Side-chain swaps in a minibinder against an Oceanirhabdus hemerythrin domain

The surface this binder covered was mostly helix, with a short stretch of loop, and it mixed charged side chains with exposed nonpolar ones. It belongs to a hemerythrin domain-containing protein from Oceanirhabdus, and the sequence here may be just one domain. Nothing was measured: the structures and the outcomes all came from computation.

Target sequence: MNTANLKRQHDDIKIIIDKILKDMNKDIDENSMNIAKNINKLAGVLKIHLNSEDKYLYPNLLNHSDEIIRNKAKYYLEEMGSVSDSFSEFHKKYNIGSKIRESKNSFKTECKDTLRVVLNRINKEDSDLYLLIK

Starting binder, 90 residues: MSEETLKKLRALKKALKALYKSLLEKAESEEELEEYSSAAAGAMASKFADFTQAVPPEEMLELADVAEEEFKDIDDEVDEMFKEIKKALQ

Predicted starting complex, target first:
Amino acid sequence: MNTANLKRQHDDIKIIIDKILKDMNKDIDENSMNIAKNINKLAGVLKIHLNSEDKYLYPNLLNHSDEIIRNKAKYYLEEMGSVSDSFSEFHKKYNIGSKIRESKNSFKTECKDTLRVVLNRINKEDSDLYLLIK
Amino acid sequence: MSEETLKKLRALKKALKALYKSLLEKAESEEELEEYSSAAAGAMASKFADFTQAVPPEEMLELADVAEEEFKDIDDEVDEMFKEIKKALQ
């Protein structure tokens, strides 16, 4: 099974996350619309990525001959729902520049926490699961 | 990727741009424009995700790369629409 396309999607997600984090550390009032734009873009790219994994990757891994791979796939699949839900709530809250400007301190905390969860999952897939099925 | 899927993807892109434009044109203030822009972006993401569910499994691994190429200019086009409508509201 070739995971190269999925890894490229991970790289795209990381690029968008980096843009959001950089703008958040600048003048939020001046950059709030660009931050919201990139949050909306991330929502789309992340949803496509999770659908790709749900439709193609994880069904194959759950039927893999290696029990270690099957067990890891079960773990990551369960976590996927939690990560998806967490990001969806963050997205609804901060998908417009005015919402970000109105709650800057909450936004900084929630953005860092939410994006860290997404990054942690991607890094675990790249450094663990994807290496085992190459 | 089959030409049938690629044709559907291009038709989807065209429909999504039209949807975005029609929603933003209803805005009567900068606040409404931001709200409608966010709603349109969400609708576009949802419709694209629905499209990916209809893609044959054997084409799924290529889809992200092909869609990235087909949609690479959509962010700039959407940004231009937003700026034009924002200017007209001022």

The binder made its contacts mainly through helices 2 and 3. Each step began from the best design so far. Target residues are labelled as such below, and all others belong to the binder.

Step 1 combined Glu34Ala, Gln53Glu and Glu62Asp. Basically, these pushed predicted binding downward. On helix 2, Glu34 had rested against target Met33 and Gln53 had made a backbone hydrogen bond to target Lys55, while Glu62 on helix 3 had only grazed target Asn5. Alanine may have been too short to keep the first contact, but the variant could not be placed reliably, so that is a guess.

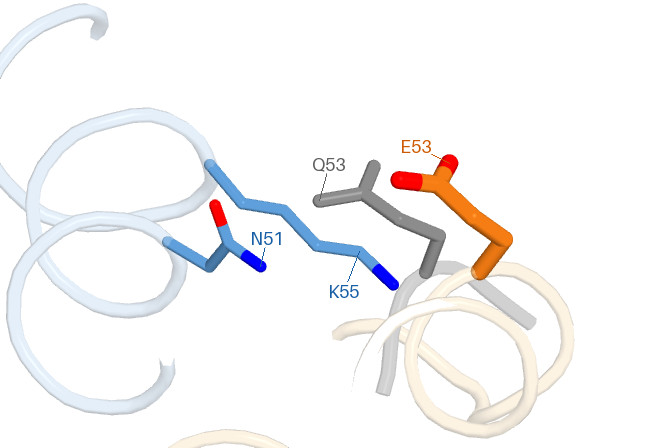
Gln53Glu, laid onto the earlier pose near target Asn51 and Lys55, with the old side chain gray, the new one orange and target residues blue. Dashes in these pictures mark polar contacts in a single prediction; the text follows the consensus of the predictions, so the two can differ.

Step 2, Glu35Tyr with Pro57Ile and Asp79Glu, was a predicted loss for binding. Glu35 and Pro57 had only brushed target Ile96 and Tyr56, respectively, whereas Asp79 on helix 3 had formed a salt bridge with target Lys37. Glutamate keeps that charge but changes its reach. No dependable complex emerged, leaving the cause open.

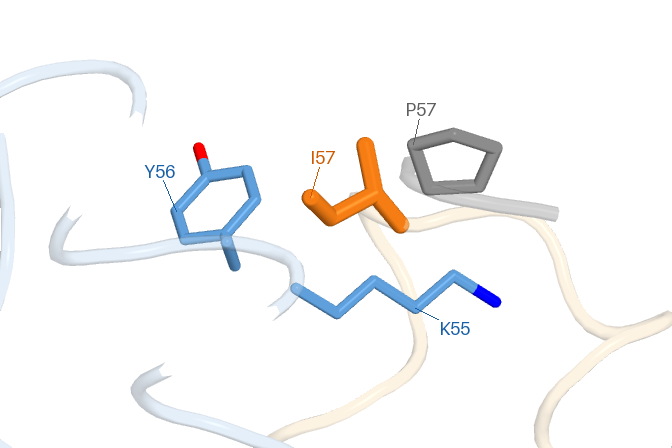
Pro57Ile, overlaid on the earlier pose beside target Lys55 and Tyr56.

In step 3, the Ser38Val, Ala45Ser mutant was expected to bind less avidly than the starting design. Ser38 on helix 2 had hydrogen-bonded to the backbone of target Asn95 and touched target Ile96, while Ala45 had no consistent partner. Valine lacks the hydroxyl for that bond, a plausible cost, although the new pose was too uncertain to check.

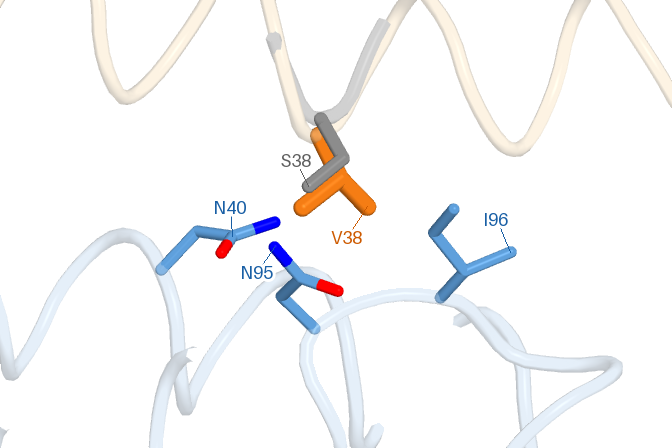
Ser38Val, overlaid on the earlier pose with target Asn40, Asn95 and Ile96.

Step 4 set Ala39Leu, Ser46Leu and Leu63Val against the starting design, and the predicted advantage went to the variant by a wide margin. None of the original residues had held a lasting contact. Now, along helix 2, Leu39 lay against target Ile96 and Leu46 against target Ala43, while Val63 stayed off the interface. The longer leucines plausibly covered nonpolar surface that alanine and serine could not reach, though no swap was tested alone.

Elsewhere, Ser38 and Ala49 gained backbone hydrogen bonds to target Asn40 and Asn51, respectively, and some contacts disappeared, including that of Phe48 with target Ile48. All three swaps were carried forward.

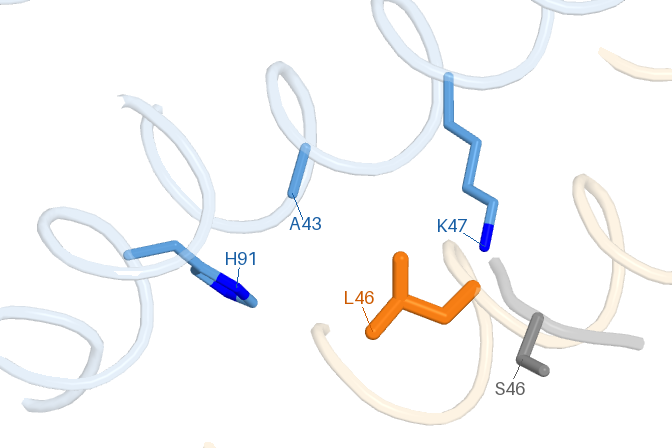
Ser46Leu with target Ala43, Lys47 and His91.

Step 5 made Ala45Lys and Asp79Asn, which would probably compromise binding badly, according to the model. Ala45 had sat lightly by target Asn40 and Gly44. The lysine pressed against target Lys41 and Gly44, bringing positive charge to an already positive patch. Neutral Asn79 also gave up the salt bridge to target Lys37, so both swaps may have worsened the charge match.

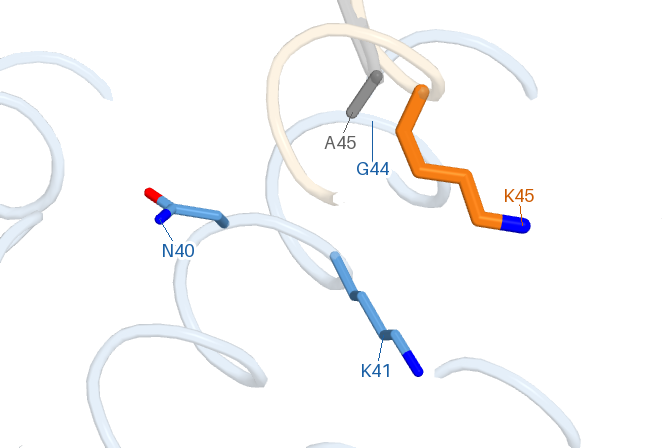
Ala45Lys with target Asn40, Lys41 and Gly44.

Step 6, Asp75Lys with Asp79Asn, pushed predicted binding sharply downward. In the best design so far, both helix 3 aspartates had paired with target Lys37. Neither replacement kept a stable contact, and the binder shifted on the target. This again suggested that the patch wants acidic partners, though Asp79Asn was shared with step 5 and its own cost was not isolated.

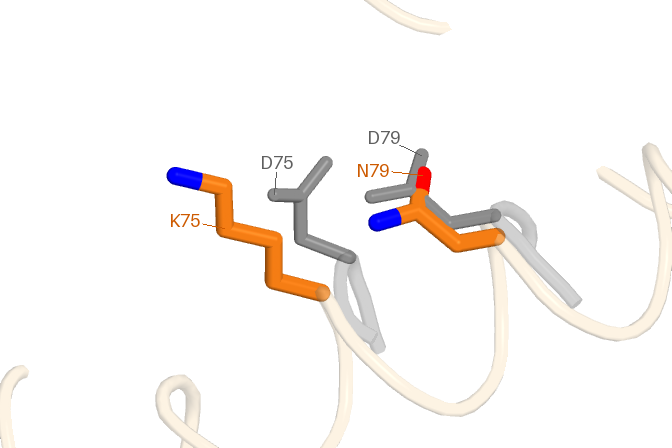
Asp75Lys and Asp79Asn, with the old binder laid onto the new pose and no target residue near enough to draw.

Step 7, Thr52Phe plus Gln53Pro, was a large loss for computed binding. Near the end of helix 2, Thr52 had both touched target Ile48 and hydrogen-bonded to target Asn51, and Gln53 had its backbone bond to target Lys55. Phenylalanine adds bulk and removes the hydroxyl, and proline tends to disrupt helices. Either could have been responsible, but there was no trustworthy pose to inspect.

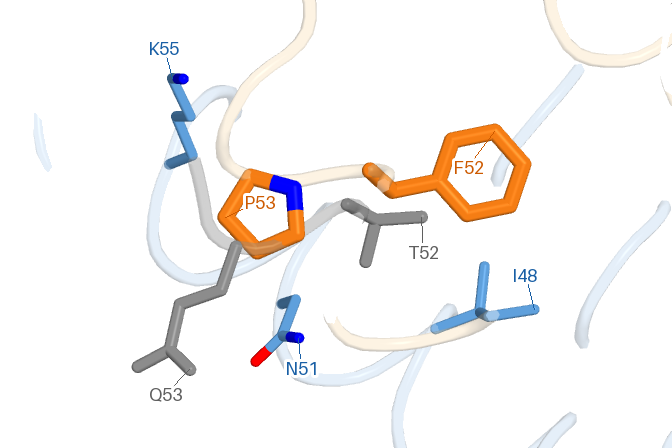
Thr52Phe and Gln53Pro with target Ile48, Asn51 and Lys55.

In step 8, the Glu34Lys, Phe71Met mutant was predicted to bind about as well as the best design so far, and it was not kept. Glu34 had formed a salt bridge with target Arg101 and hydrogen bonds to the backbone of target Gly97 and Ser98. Lys34 retained only the packing against target Met33. Met71 on helix 3, like the phenylalanine, merely skimmed the target. The contacts did not explain why losing those polar bonds cost so little.

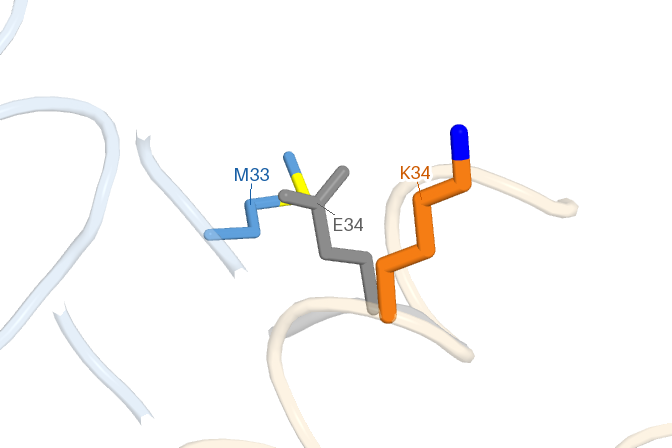
Glu34Lys beside target Met33, with the old binder laid onto the new pose.

Step 9 compared Gly42Tyr and Met60Ser with the best design so far, and the predicted advantage lay heavily with the existing design. Met60 on helix 3 had spanned target Asn51, Ser52 and Lys55, but serine reached only the lysine. Gly42 had just grazed target Asn40. Tyr42 met target His91, yet Ser38 and Leu39 both came away from target Ile96. The ring may have crowded helix 2, or the shorter residue at 60 may have left too much uncovered.

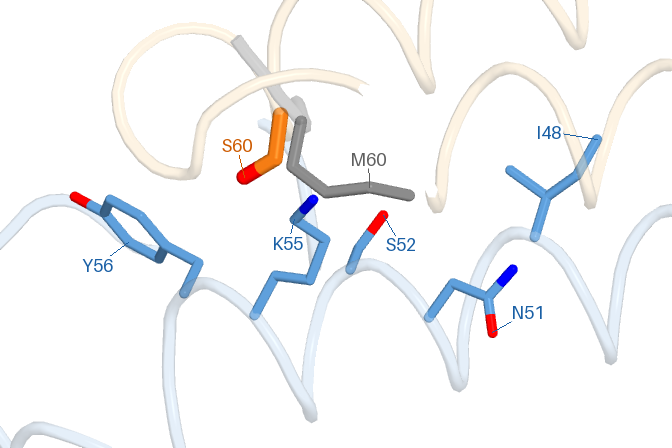
Met60Ser with target Ile48, Asn51, Ser52, Lys55 and Tyr56.

If the step 10 swaps, Glu34Gln, Glu35Phe and Leu46Glu, were made, binding would be expected to suffer severely. They removed the charge that Glu34 had offered target Arg101, enlarged a residue that had hardly touched target Ile96, and put an acid where leucine had covered target Ala43. Since position 34 had tolerated even lysine, Leu46Glu was a likelier suspect, as burying a charge is costly. The variant had no reliable placement to confirm this.

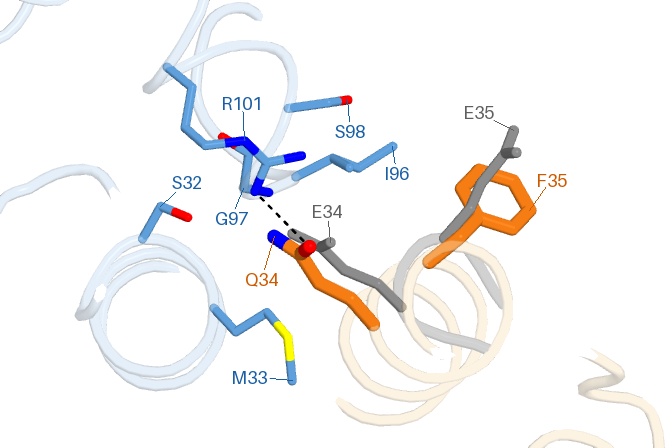
Glu34Gln and Glu35Phe near target Met33, Ile96, Gly97, Ser98 and Arg101.

Step 11 paired Met60Ile with Asp75Glu, both on helix 3. Basically, this pushed predicted binding upward. Ile60 let go of target Asn51 but still covered target Ser52 and Lys55. Asp75 had bridged to target Lys37, whereas the longer Glu75 lay along that lysine and formed a salt bridge with target Lys41. Engaging both lysines may have helped, though the credit could not be divided between the swaps. Both were carried forward.

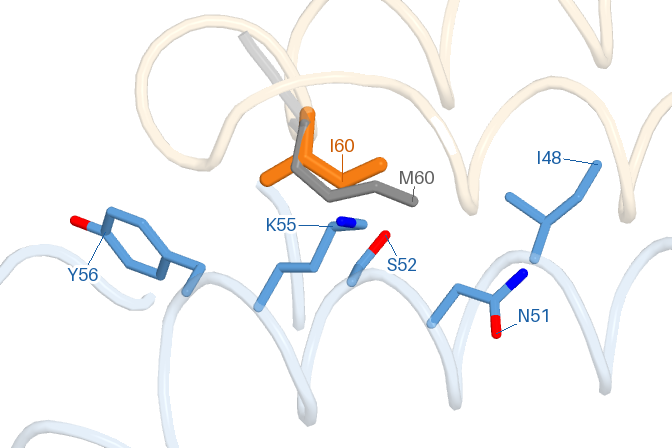
Met60Ile with target Ile48, Asn51, Ser52, Lys55 and Tyr56.

Step 12, Lys17Tyr with Ala41Val and Ala45Ser, was roughly binding-neutral in the model. Position 17 on helix 1 stayed clear of the target. Where the alanines had made only glancing contact, Val41 packed against target Asn40 and Ser45 hydrogen-bonded to the backbone of target Asn40 and Gly44. The added contacts brought no evident benefit, and the swaps were left behind.

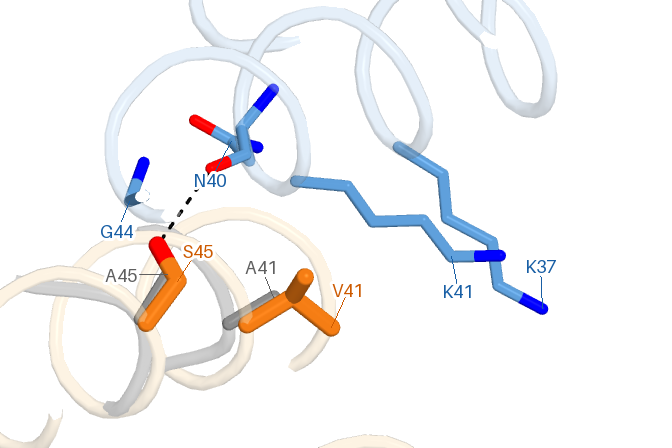
Ala45Ser and Ala41Val with target Lys37, Asn40, Lys41 and Gly44.

In step 13, the Ser38Val, Ala45Ser, Gln53Lys mutant was expected to bind far less avidly than the best design so far. Val38 kept the serine's contacts with target Asn40 and Ile96 and added target Met33, Ala36 and Lys37, which may have meant crowding. Ser45 hardly touched the target this time. Lys53 kept its backbone bond but came near the like charge of target Lys47, and Glu34 lost its bridge to target Arg101.

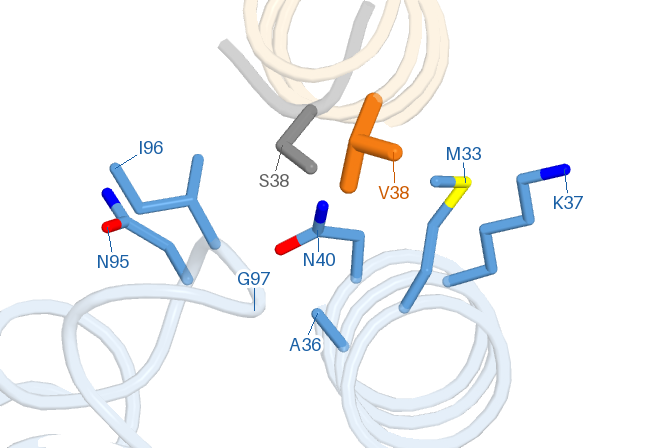
Ser38Val among target Met33, Ala36, Lys37, Asn40 and Ile96.

Step 14 matched Leu19Glu, Ser38Val and Gln53Lys against the best design so far, which kept the predicted advantage. Position 19 on helix 1 had no regular target contact before or after. Val38 made the same extra contacts as in step 13, and Lys53 again approached target Lys47, so both crowding and repulsion remained possible.

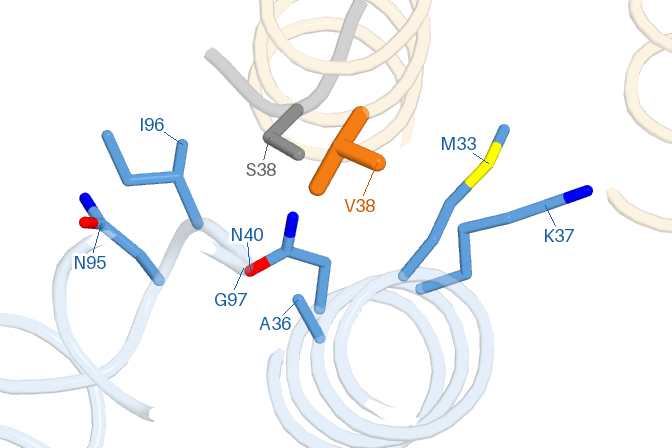
Ser38Val with target Met33, Ala36, Lys37, Asn40 and Asn95 through Gly97.

With the step 15 swaps, Ser38Val and Glu68Lys, binding would probably be compromised, the model predicted. Glu68 on helix 3 had sat near the like charge of target Asp12, and lysine turned that into a salt bridge, which would ordinarily be favorable. But Val38 again pressed against target Met33, Ala36 and Lys37, and its cost may have masked any benefit.

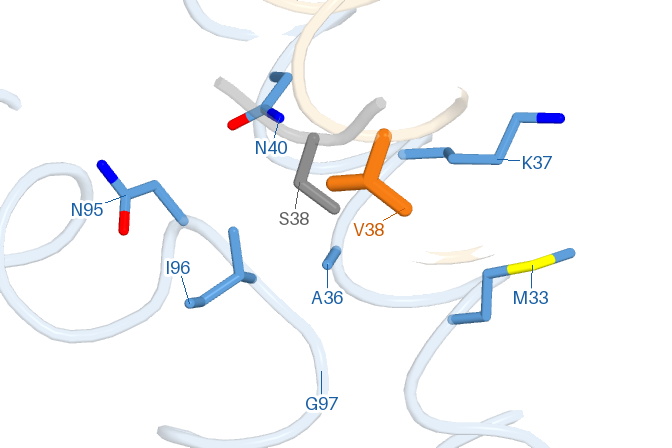
Ser38Val beside target residues including Met33, Lys37, Asn40 and Ile96.

Step 16, Lys8Gln with Ala41Val and Gln53Lys, moved predicted binding basically nowhere and was not kept. Position 8 on helix 1 remained off the interface, Val41 settled more firmly against target Asn40, and Lys53 preserved the backbone bond to target Lys55. That tolerance pointed toward Ser38Val as the shared problem in steps 13 to 15, with the caveat that Lys53 did not come close to target Lys47 here.

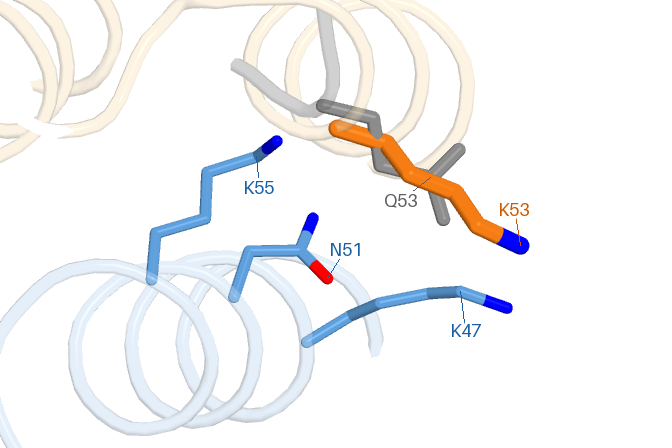
Gln53Lys with target Lys47, Asn51 and Lys55.

Step 17, Ser29Thr with Leu39Glu and Glu75Ala, was a loss for predicted binding. Loop position 29 had no lasting contact either way. Glu39 lost the leucine's hold on target Ile96, Ala75 no longer reached target Lys37 or Lys41, and Leu46 came off target Ala43. Nonpolar packing and a charge pair went together, so either could have mattered, and a new bridge from Lys72 to target Asp12 apparently did not compensate.

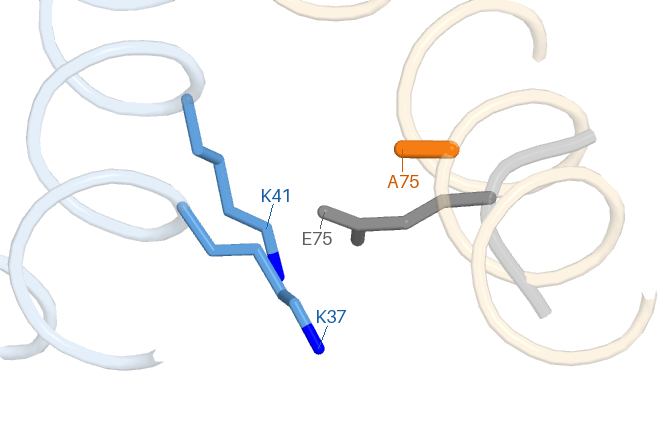
Glu75Ala with target Lys37 and Lys41.

The overall best was the step 11 design, carrying Ala39Leu, Ser46Leu, Met60Ile, Leu63Val and Asp75Glu. It was predicted to bind far better than the start, and its interface was modelled with confidence.

Final sequence: MSEETLKKLRALKKALKALYKSLLEKAESEEELEEYSSLAAGAMALKFADFTQAVPPEEILEVADVAEEEFKDIEDEVDEMFKEIKKALQ

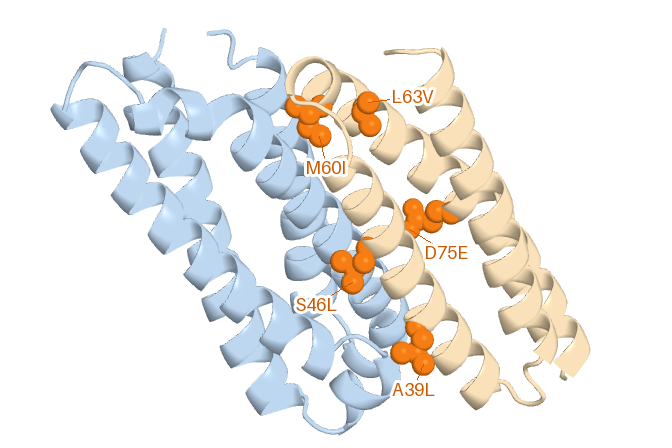
The whole final complex, with the target pale blue, the binder pale orange and the side chains that differ from the start as orange spheres.

For this target, the predictions favored leucines at binder positions 39 and 46, covering target Ile96 and Ala43, and acids at 75 and 79, with glutamate reaching target Lys41 and aspartate paired with target Lys37. They also favored a small serine at 38, threonine at 52 against target Ile48 and Asn51, and a sizeable nonpolar residue at 60 over target Ser52 and Lys55. Leu61 against target Leu6 and Tyr56, and the bridges from Asp50 and Asp65 to target Lys47 and Arg8, were part of the final interface but were never varied.

The predictions argued against charges at 39 or 46, positive charge or lost acids facing target Lys37 and Lys41, valine at 38, aromatic bulk at 42 or 52, and proline at 53. Because every swap came with others, each of these preferences is an inference from combinations.